# Nanobody variants against a Sphingomonas TNase-like protein

The target is a TNase-like domain-containing protein from an unclassified Sphingomonas.

Target sequence: MATAAGVASAASTAAAAASALSGGKAVSARFTICGHAKRIDCMVDGDTFWMAGTKIRIADIDTPETHPPRCASEARAGKAATLEMQALLNAGPFTLVPIKRDVDRYGRKLRIVERDGKSLGEALVRTGLARRYGGGKRAPWCRTGWF

Starting nanobody, numbered sequentially along the chain: QVQLVESGGGLVQAGGSLRLSCAASGLTLSDYFMAWFRRAPGKEREFVAAINGITGVTYYADSVKGRFTISRDHAKNTVSLQMNSLRPEDTAVYYCAAKKFGSFRLYERPEGYNYWGQGTRVTVSA

Predicted complex (target, then binder):
């Protein structure tokens, strides 16, 4: 017997285009790590991911660079941040909360990712794998003694 | 206070399996990175595996990937290490460790860990 969820996805509209990139509606997807295939629902790094074919920058945080990292410890921290945010997003529904600026100069949608009114970016900050970010230049991740 | 107590060590033949357990008291697993380190005779402690208490994301040393699995049980407040396809070079004292979030050290650095168990000995015979 087919489940109601299976019937609901018969139109296969990528979770209804992630409910038009959220605007307060709960959305979910199964995120992979981005590879060579067309990017639909996948993680680029800890603060950037694709959902429903749209590239999203998590606006309230900065994570270590992975492409390219500036040192080996940044590479390890960046990979960890990517896996941690992937796990946070995959843990259940979340909302994409817009900020005043909708799109950055690179064409990425700027969103805060929330669950139960709390930022998932802030959860990653709490683990030490992200820093709070409000724009401007990013602090380096390659410090003596940090990694 | 915080205590970490390892168990499950012993003697096992190469190719065998062993399951280590770490019982935690005085802390809630979801507030920490939990990890296993090991120290072979005459060597420094080396990272084996870690699990993020919030997210469940796991990390492994290259030498154990595909053979070892770290897991957690919130109800029992325990962390386990399932060790399969054991080799003589896995012989070591295995330590459970807990690292507070926000530390300036990454999960694989023993200097970043706040609490350590006493260790459980694993011997893998040829």
């Amino acid at each position: 017997m087919a489940t109601a969820a299976g019937v609901a996805s018969a139109a296969s509209t990528a979770a209804a285009a992630a409910s038009a990139l959220s605007g307060g509606k709960a959305v979910s997807a199964r995120f992979t790590i981005c590879g060579h295939a067309k990017r639909i629902d996948c993680m680029v790094d800890g603060d950037t991911f694709w959902m429903a074919g749209t590239k999203i920058r998590i606006a309230d945080i900065d994570t270590p660079e992975t492409h390219p990292p500036r040192c080996a410890s940044e590479a390890r921290a960046g990979k960890a941040a990517t896996l941690e945010m992937q796990a946070l997003l995959n843990a259940g529904p979340f909302t994409l909360v817009p900020i005043k600026r909708d799109v950055d100069r690179y064409g990425r949608k700027l969103r805060i990712v929330e669950r139960d009114g709390k930022s998932l970016g802030e959860a990653l900050v709490r683990t030490g794998l992200a820093r709070r970010y409000g724009g401007g230049k990013r602090a380096p991740w390659c410090r003596t003694g940090w990694f | 206070q915080v205590q970490l107590v390892e168990s499950g060590g012993g003697l096992v033949q190469a190719g065998g399996s062993l399951r280590l357990s770490c019982a935690a008291s005085g802390l809630t697993l979801s507030d920490y990175f939990m990890a296993w380190f090991r120290r072979a005779p005459g060597k420094e402690r080396e990272f084996v595996a870690a699990i993020n208490g919030i997210t469940g994301v796991t990390y492994y040393a290259d030498s154990v990937k595909g053979r070892f699995t770290i897991s957690r049980d919130h109800a029992k407040n325990t962390v386990s290490l399932q060790m399969n396809s054991l080799r003589p070079e896995d012989t070591a004292v295995y330590y459970c460790a807990a690292k507070k979030f926000g530390s300036f050290r990454l999960y694989e650095r023993p200097e970043g860990y706040n609490y350590w168990g006493q260790g459980t000995r694993v011997t893998v015979s040829a």

All structures and outcomes here are predictions from a model, and none has been checked by experiment.

Trial 1. With R to Y at position 105, in CDR3, the binder is predicted to hold the target less firmly. The arginine hydrogen-bonds to the backbone of target G145, whereas the tyrosine only grazes that residue. The starting nanobody remains the working design.

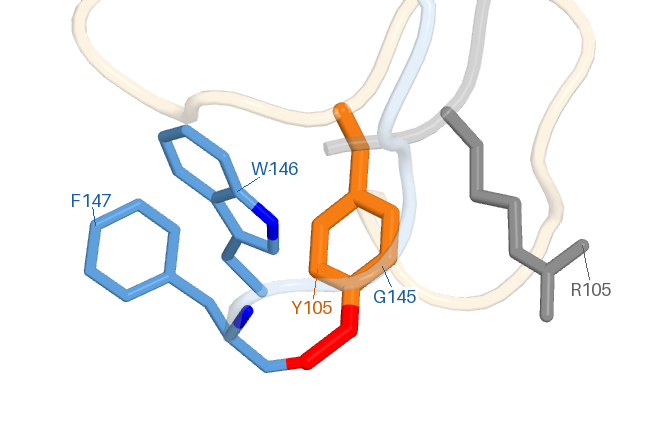
R to Y at position 105 near target G145, W146 and F147, with the old side chain gray, the new one orange and target residues blue. Here and below, any dashes link polar atoms that lie close in one sampled model; the text counts only contacts that most of the models share.

Trial 2. Versus the working design, the variant with R to S at position 105 is modelled as an equally good binder, and is not kept. Serine makes no lasting target contact, so the bond to target G145 seems dispensable. Tyrosine's cost may therefore come from its bulky ring.

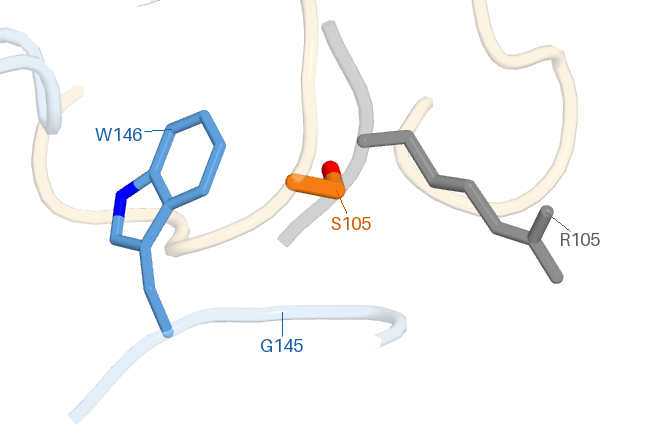
R to S at position 105, with target G145 and W146.

Trial 3. When introduced into CDR3, F to R at position 104 improves predicted binding. Both side chains rest against W146, in a target loop. Arginine can lay its positive charge against an aromatic ring and also donate hydrogen bonds, which may suit this loop better. The edit enters the working design.

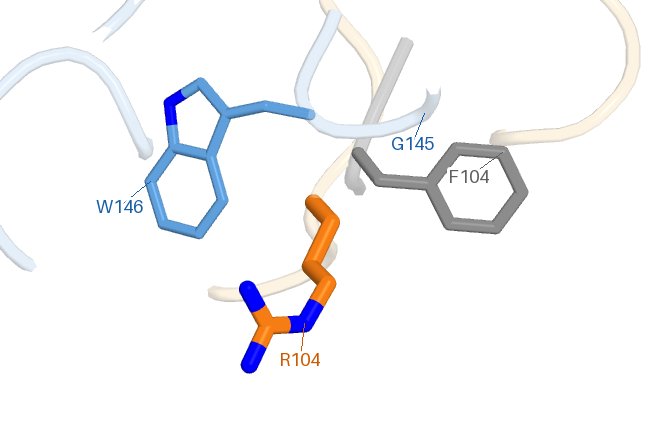
F to R at position 104, with target G145 and W146.

Trial 4. Relative to the working design, E to D at position 108 is predicted to favor complex formation. Both acids form a salt bridge from CDR3 to R76, on a target helix, and glutamate also leans against it. The shorter aspartate perhaps gives up less flexibility to make the bridge. This edit is carried forward.

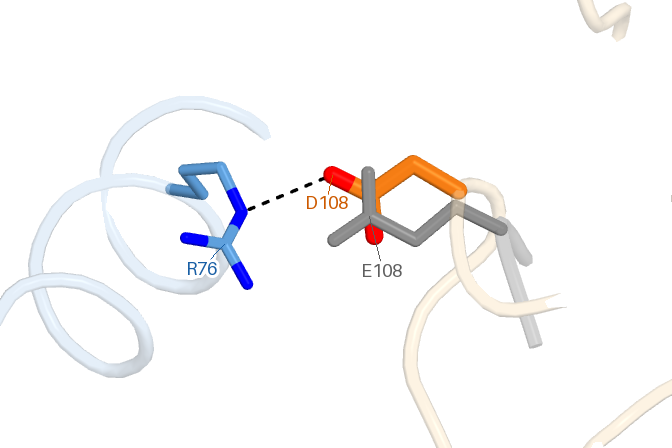
E to D at position 108, with target R76.

Trial 5. With G to E at position 102 and L to Y at position 106, the binder is expected to hold the target far less firmly. In the working design, G102 shares a backbone hydrogen bond with target R126, and L106 nestles among target R76, A77 and F147. The variant cannot be placed reliably on the target. Either larger side chain could crowd CDR3, and neither is kept.

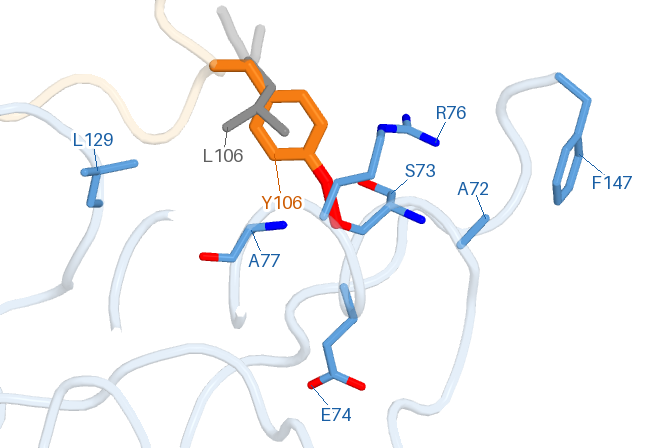
L to Y at position 106, with target residues including R76, A77, L129 and F147.

Trial 6. Versus the working design, the variant with R to F at both positions 104 and 105 is predicted to be the weaker binder. R104 lies against target W146 and R105 bonds to it through the backbone, while both phenylalanines instead settle on target G145. The result agrees with trial 3, though the share of position 105 is unknown. Both arginines stay.

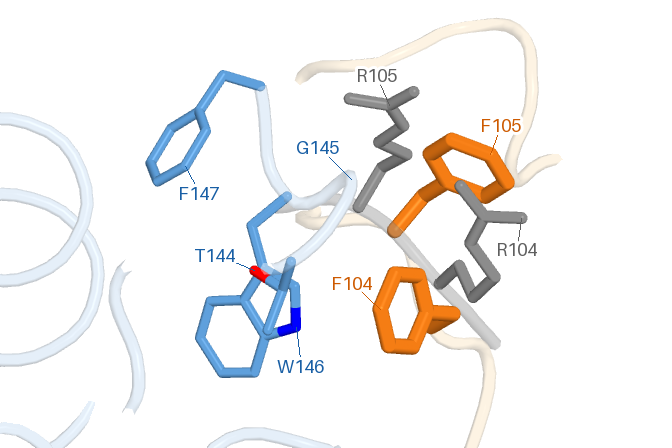
R to F at positions 104 and 105, with target T144 through F147.

Trial 7. Introduced together, F to I at position 101 and D to S at position 108 have essentially no effect on computed binding. Isoleucine keeps phenylalanine's contact with target T127 but not R126, and serine gives up the salt bridge to target R76. Binder F33 and T55 lose touch with target T127 and L88, respectively. A new backbone hydrogen bond between binder L106 and target F147 may compensate. The working design is unchanged.

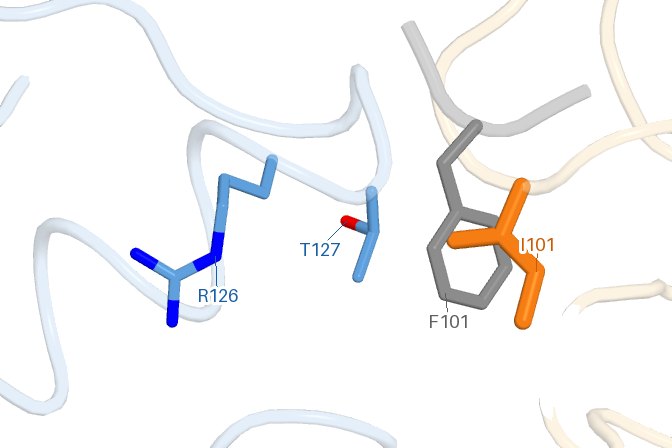
F to I at position 101, with target R126 and T127.

Trial 8. Relative to the working design, L to G at position 106 is predicted to strongly disfavor complex formation. Glycine has no side chain to fill leucine's space among target R76, A77 and F147, and it may also loosen CDR3. No dependable bound arrangement emerges, and leucine stays.

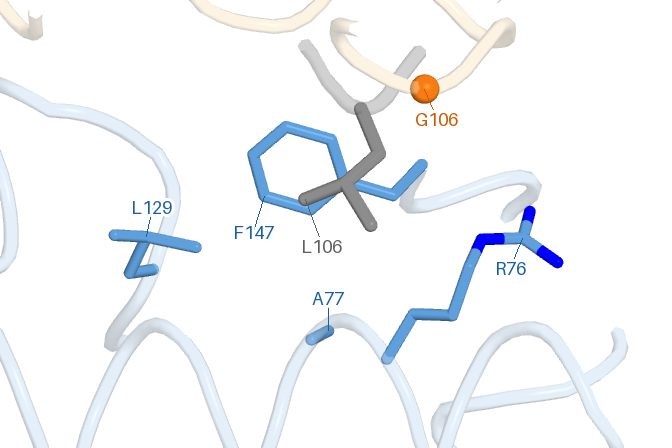
L to G at position 106, with target R76, A77, L129 and F147.

Trial 9. With S to Y at position 103, the modelled binder holds the target less firmly. Neither residue at this CDR3 position touches the target consistently, so the contacts do not explain the loss. The edit is dropped.

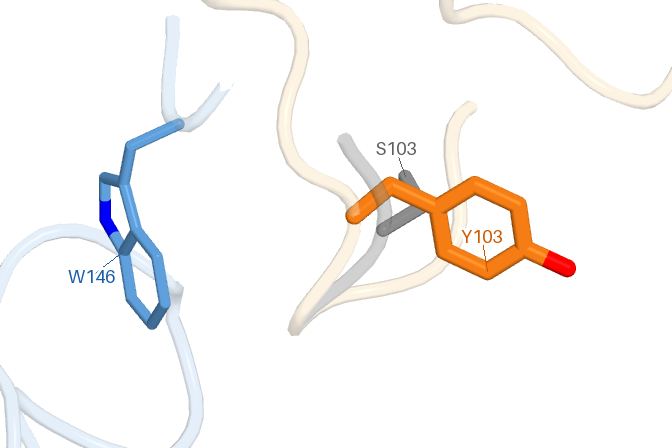
S to Y at position 103, with target W146.

Trial 10. Versus the working design, the variant with F to D at position 33 and R to Y at position 104 is expected to be a much weaker binder. Before the edits, F33 in CDR1 sits against target T127 and R104 against target W146; afterwards, the binder's placement is uncertain. Burying a charge where a ring sat could be costly, but the two effects cannot be separated. Neither edit is kept.

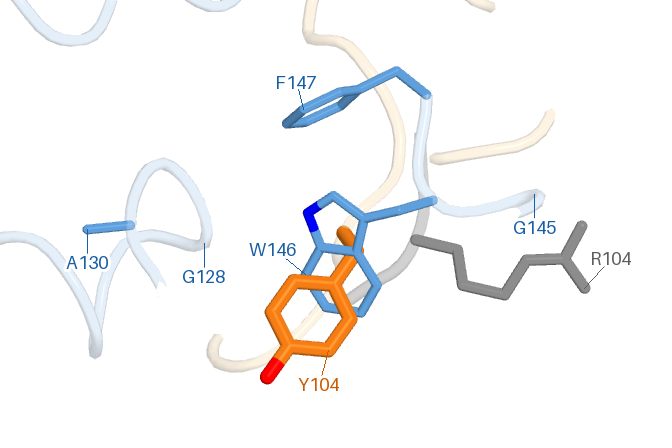
R to Y at position 104, overlaid on the earlier design's pose, with target residues including G145, W146 and F147.

Trial 11. When introduced into CDR2, V to F at position 57 severely impairs predicted binding. Both residues meet L83 and E84 on a target helix. Binder I54 gains contact with target R126 and T127, as does binder Y59 with target E84, but binder F33 leaves T127 and binder G102 loses its backbone bond to R126. The larger ring probably shifts the binder in its seat, and valine stays.

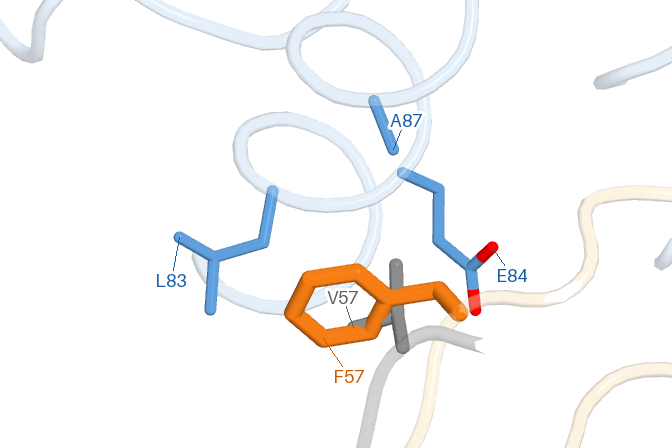
V to F at position 57, with target L83, E84 and A87.

Trial 12. Relative to the working design, R to V at position 104 seems, in the model, to disfavor complex formation. Valine still touches target W146, but binder F33 loses contact with target T127. A short nonpolar group apparently cannot replace arginine's reach and charge, and the edit is set aside.

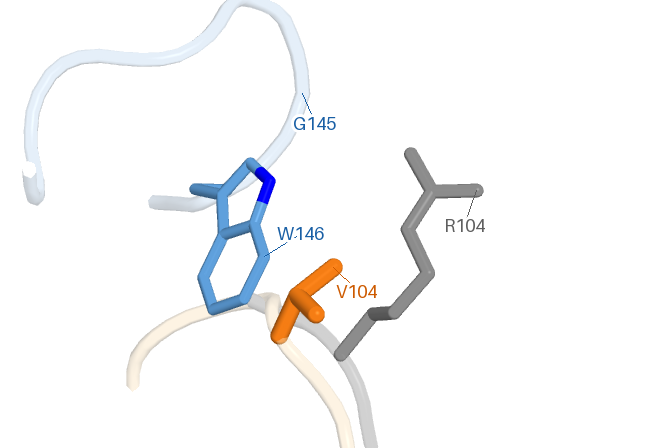
R to V at position 104, with target G145 and W146.

Trial 13. With L to Q at position 106, the binder is predicted to hold the target far less firmly. Glutamine keeps contact with target A77 but trades R76 and F147 for S73, hydrogen-bonding to its backbone. Binder R104 also comes away from target W146. The new polar bond seems a poor substitute for nonpolar packing, and leucine stays.

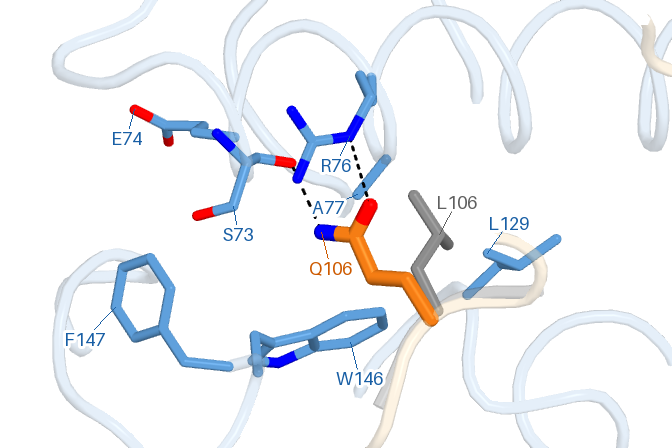
L to Q at position 106, with target residues including S73, R76, A77 and F147.

Trial 14. Versus the working design, the variant with R to L at position 104 is computed to be the weaker binder. Leucine keeps the contact with target W146 and adds a hydrogen bond to it from its own backbone. Phenylalanine, valine and leucine all trail arginine, which suggests that its charged, hydrogen-bonding tip matters. Arginine is retained.

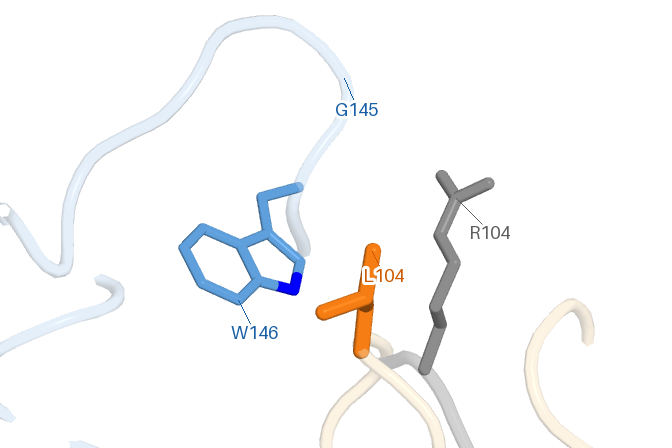
R to L at position 104, with target G145 and W146.

Trial 15. Introduced together, I to L at position 54 and R to D at position 109 improve predicted binding. Position 54, in CDR2, only brushes target R126 with either side chain. In CDR3, R109 sits near the like charge of target R76, whereas aspartate makes no persistent contact. Binder G102 also gains a backbone hydrogen bond with target T127. Relief of repulsion is plausible, but neither edit is tested alone. Both join the working design.

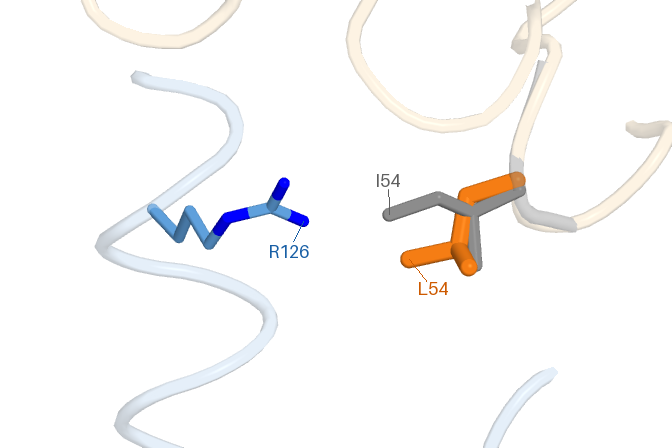
I to L at position 54, with target R126.

Trial 16. Relative to the working design, T to Q at position 55 with Y to F at position 59 is predicted to strongly disfavor complex formation. Both original CDR2 residues hydrogen-bond to target E84, with T55 also touching target L88 and Y59 target A80. The model finds no trustworthy placement for the variant. Removing both hydroxyls probably leaves E84 short of partners, and the pair is dropped.

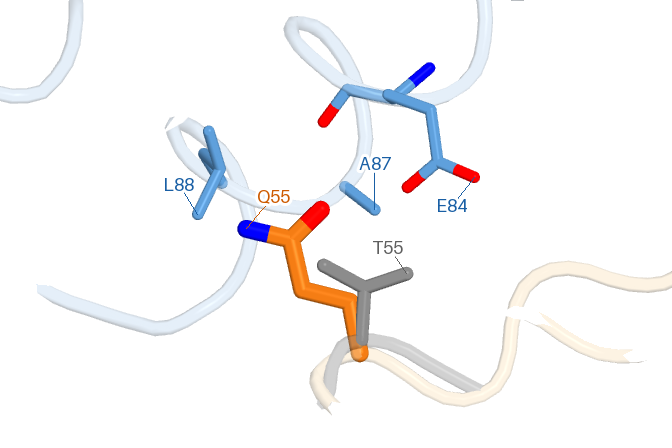
T to Q at position 55, overlaid on the earlier design's pose, with target E84, A87 and L88.

Trial 17. With F to H at position 33, the binder is expected to hold the target less firmly. Phenylalanine rests on target T127, while the smaller, more polar histidine only skims T127 and E84. The effect seems to spread to CDR3: binder G102, R104 and R105 lose hydrogen bonds to target T127, G145 and W146, respectively, though R104 gains a backbone bond with target F147. Phenylalanine stays.

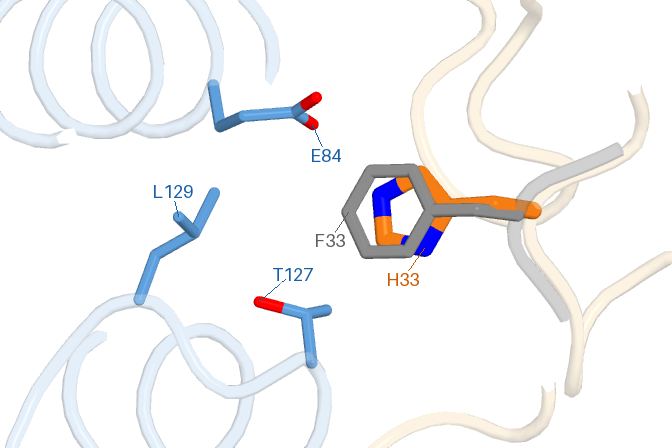
F to H at position 33, with target E84, T127 and L129.

The best design overall is the working design from trial 15, which is predicted to bind far better than the start, with a confidently modelled interface. It carries I to L at position 54, F to R at position 104, E to D at position 108 and R to D at position 109.

Final sequence: QVQLVESGGGLVQAGGSLRLSCAASGLTLSDYFMAWFRRAPGKEREFVAAINGLTGVTYYADSVKGRFTISRDHAKNTVSLQMNSLRPEDTAVYYCAAKKFGSRRLYDDPEGYNYWGQGTRVTVSA

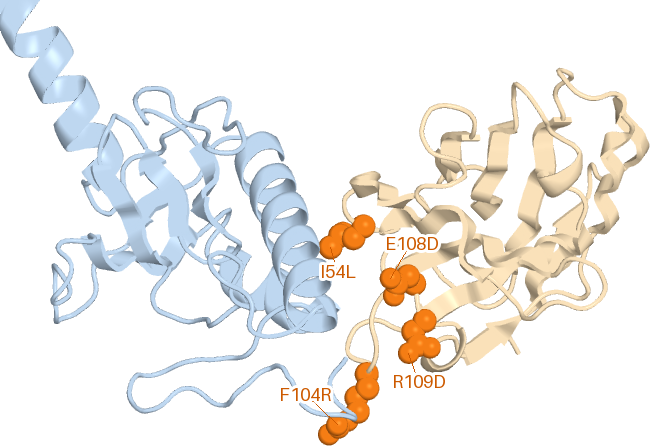
The final complex, with the target pale blue, the binder pale orange and side chains that differ from the start as orange spheres.

Along the target helix bearing E84, the predictions favor hydrogen-bond donors at binder N52, T55 and Y59, with a compact nonpolar residue such as valine at position 57. Near target R126 and T127, they favor keeping binder F33 and the backbone bonds of G102. Binder D31 adds a salt bridge to R126, though no trial tests it.

In CDR3, the predictions favor leucine at 106 against target R76, A77 and F147, and arginine at 104 beside target G145 and W146. Near target R76, aspartate is preferred to glutamate at 108, although one paired variant loses that salt bridge at no net cost, and a positive charge at 109 is probably best avoided. Position 105 tolerates serine. The predictions argue against tyrosine at 103 or 105 and nonpolar residues at 104, and most strongly against a bulky ring at 57, glycine or glutamine at 106, and replacing both hydroxyl-bearing residues at 55 and 59.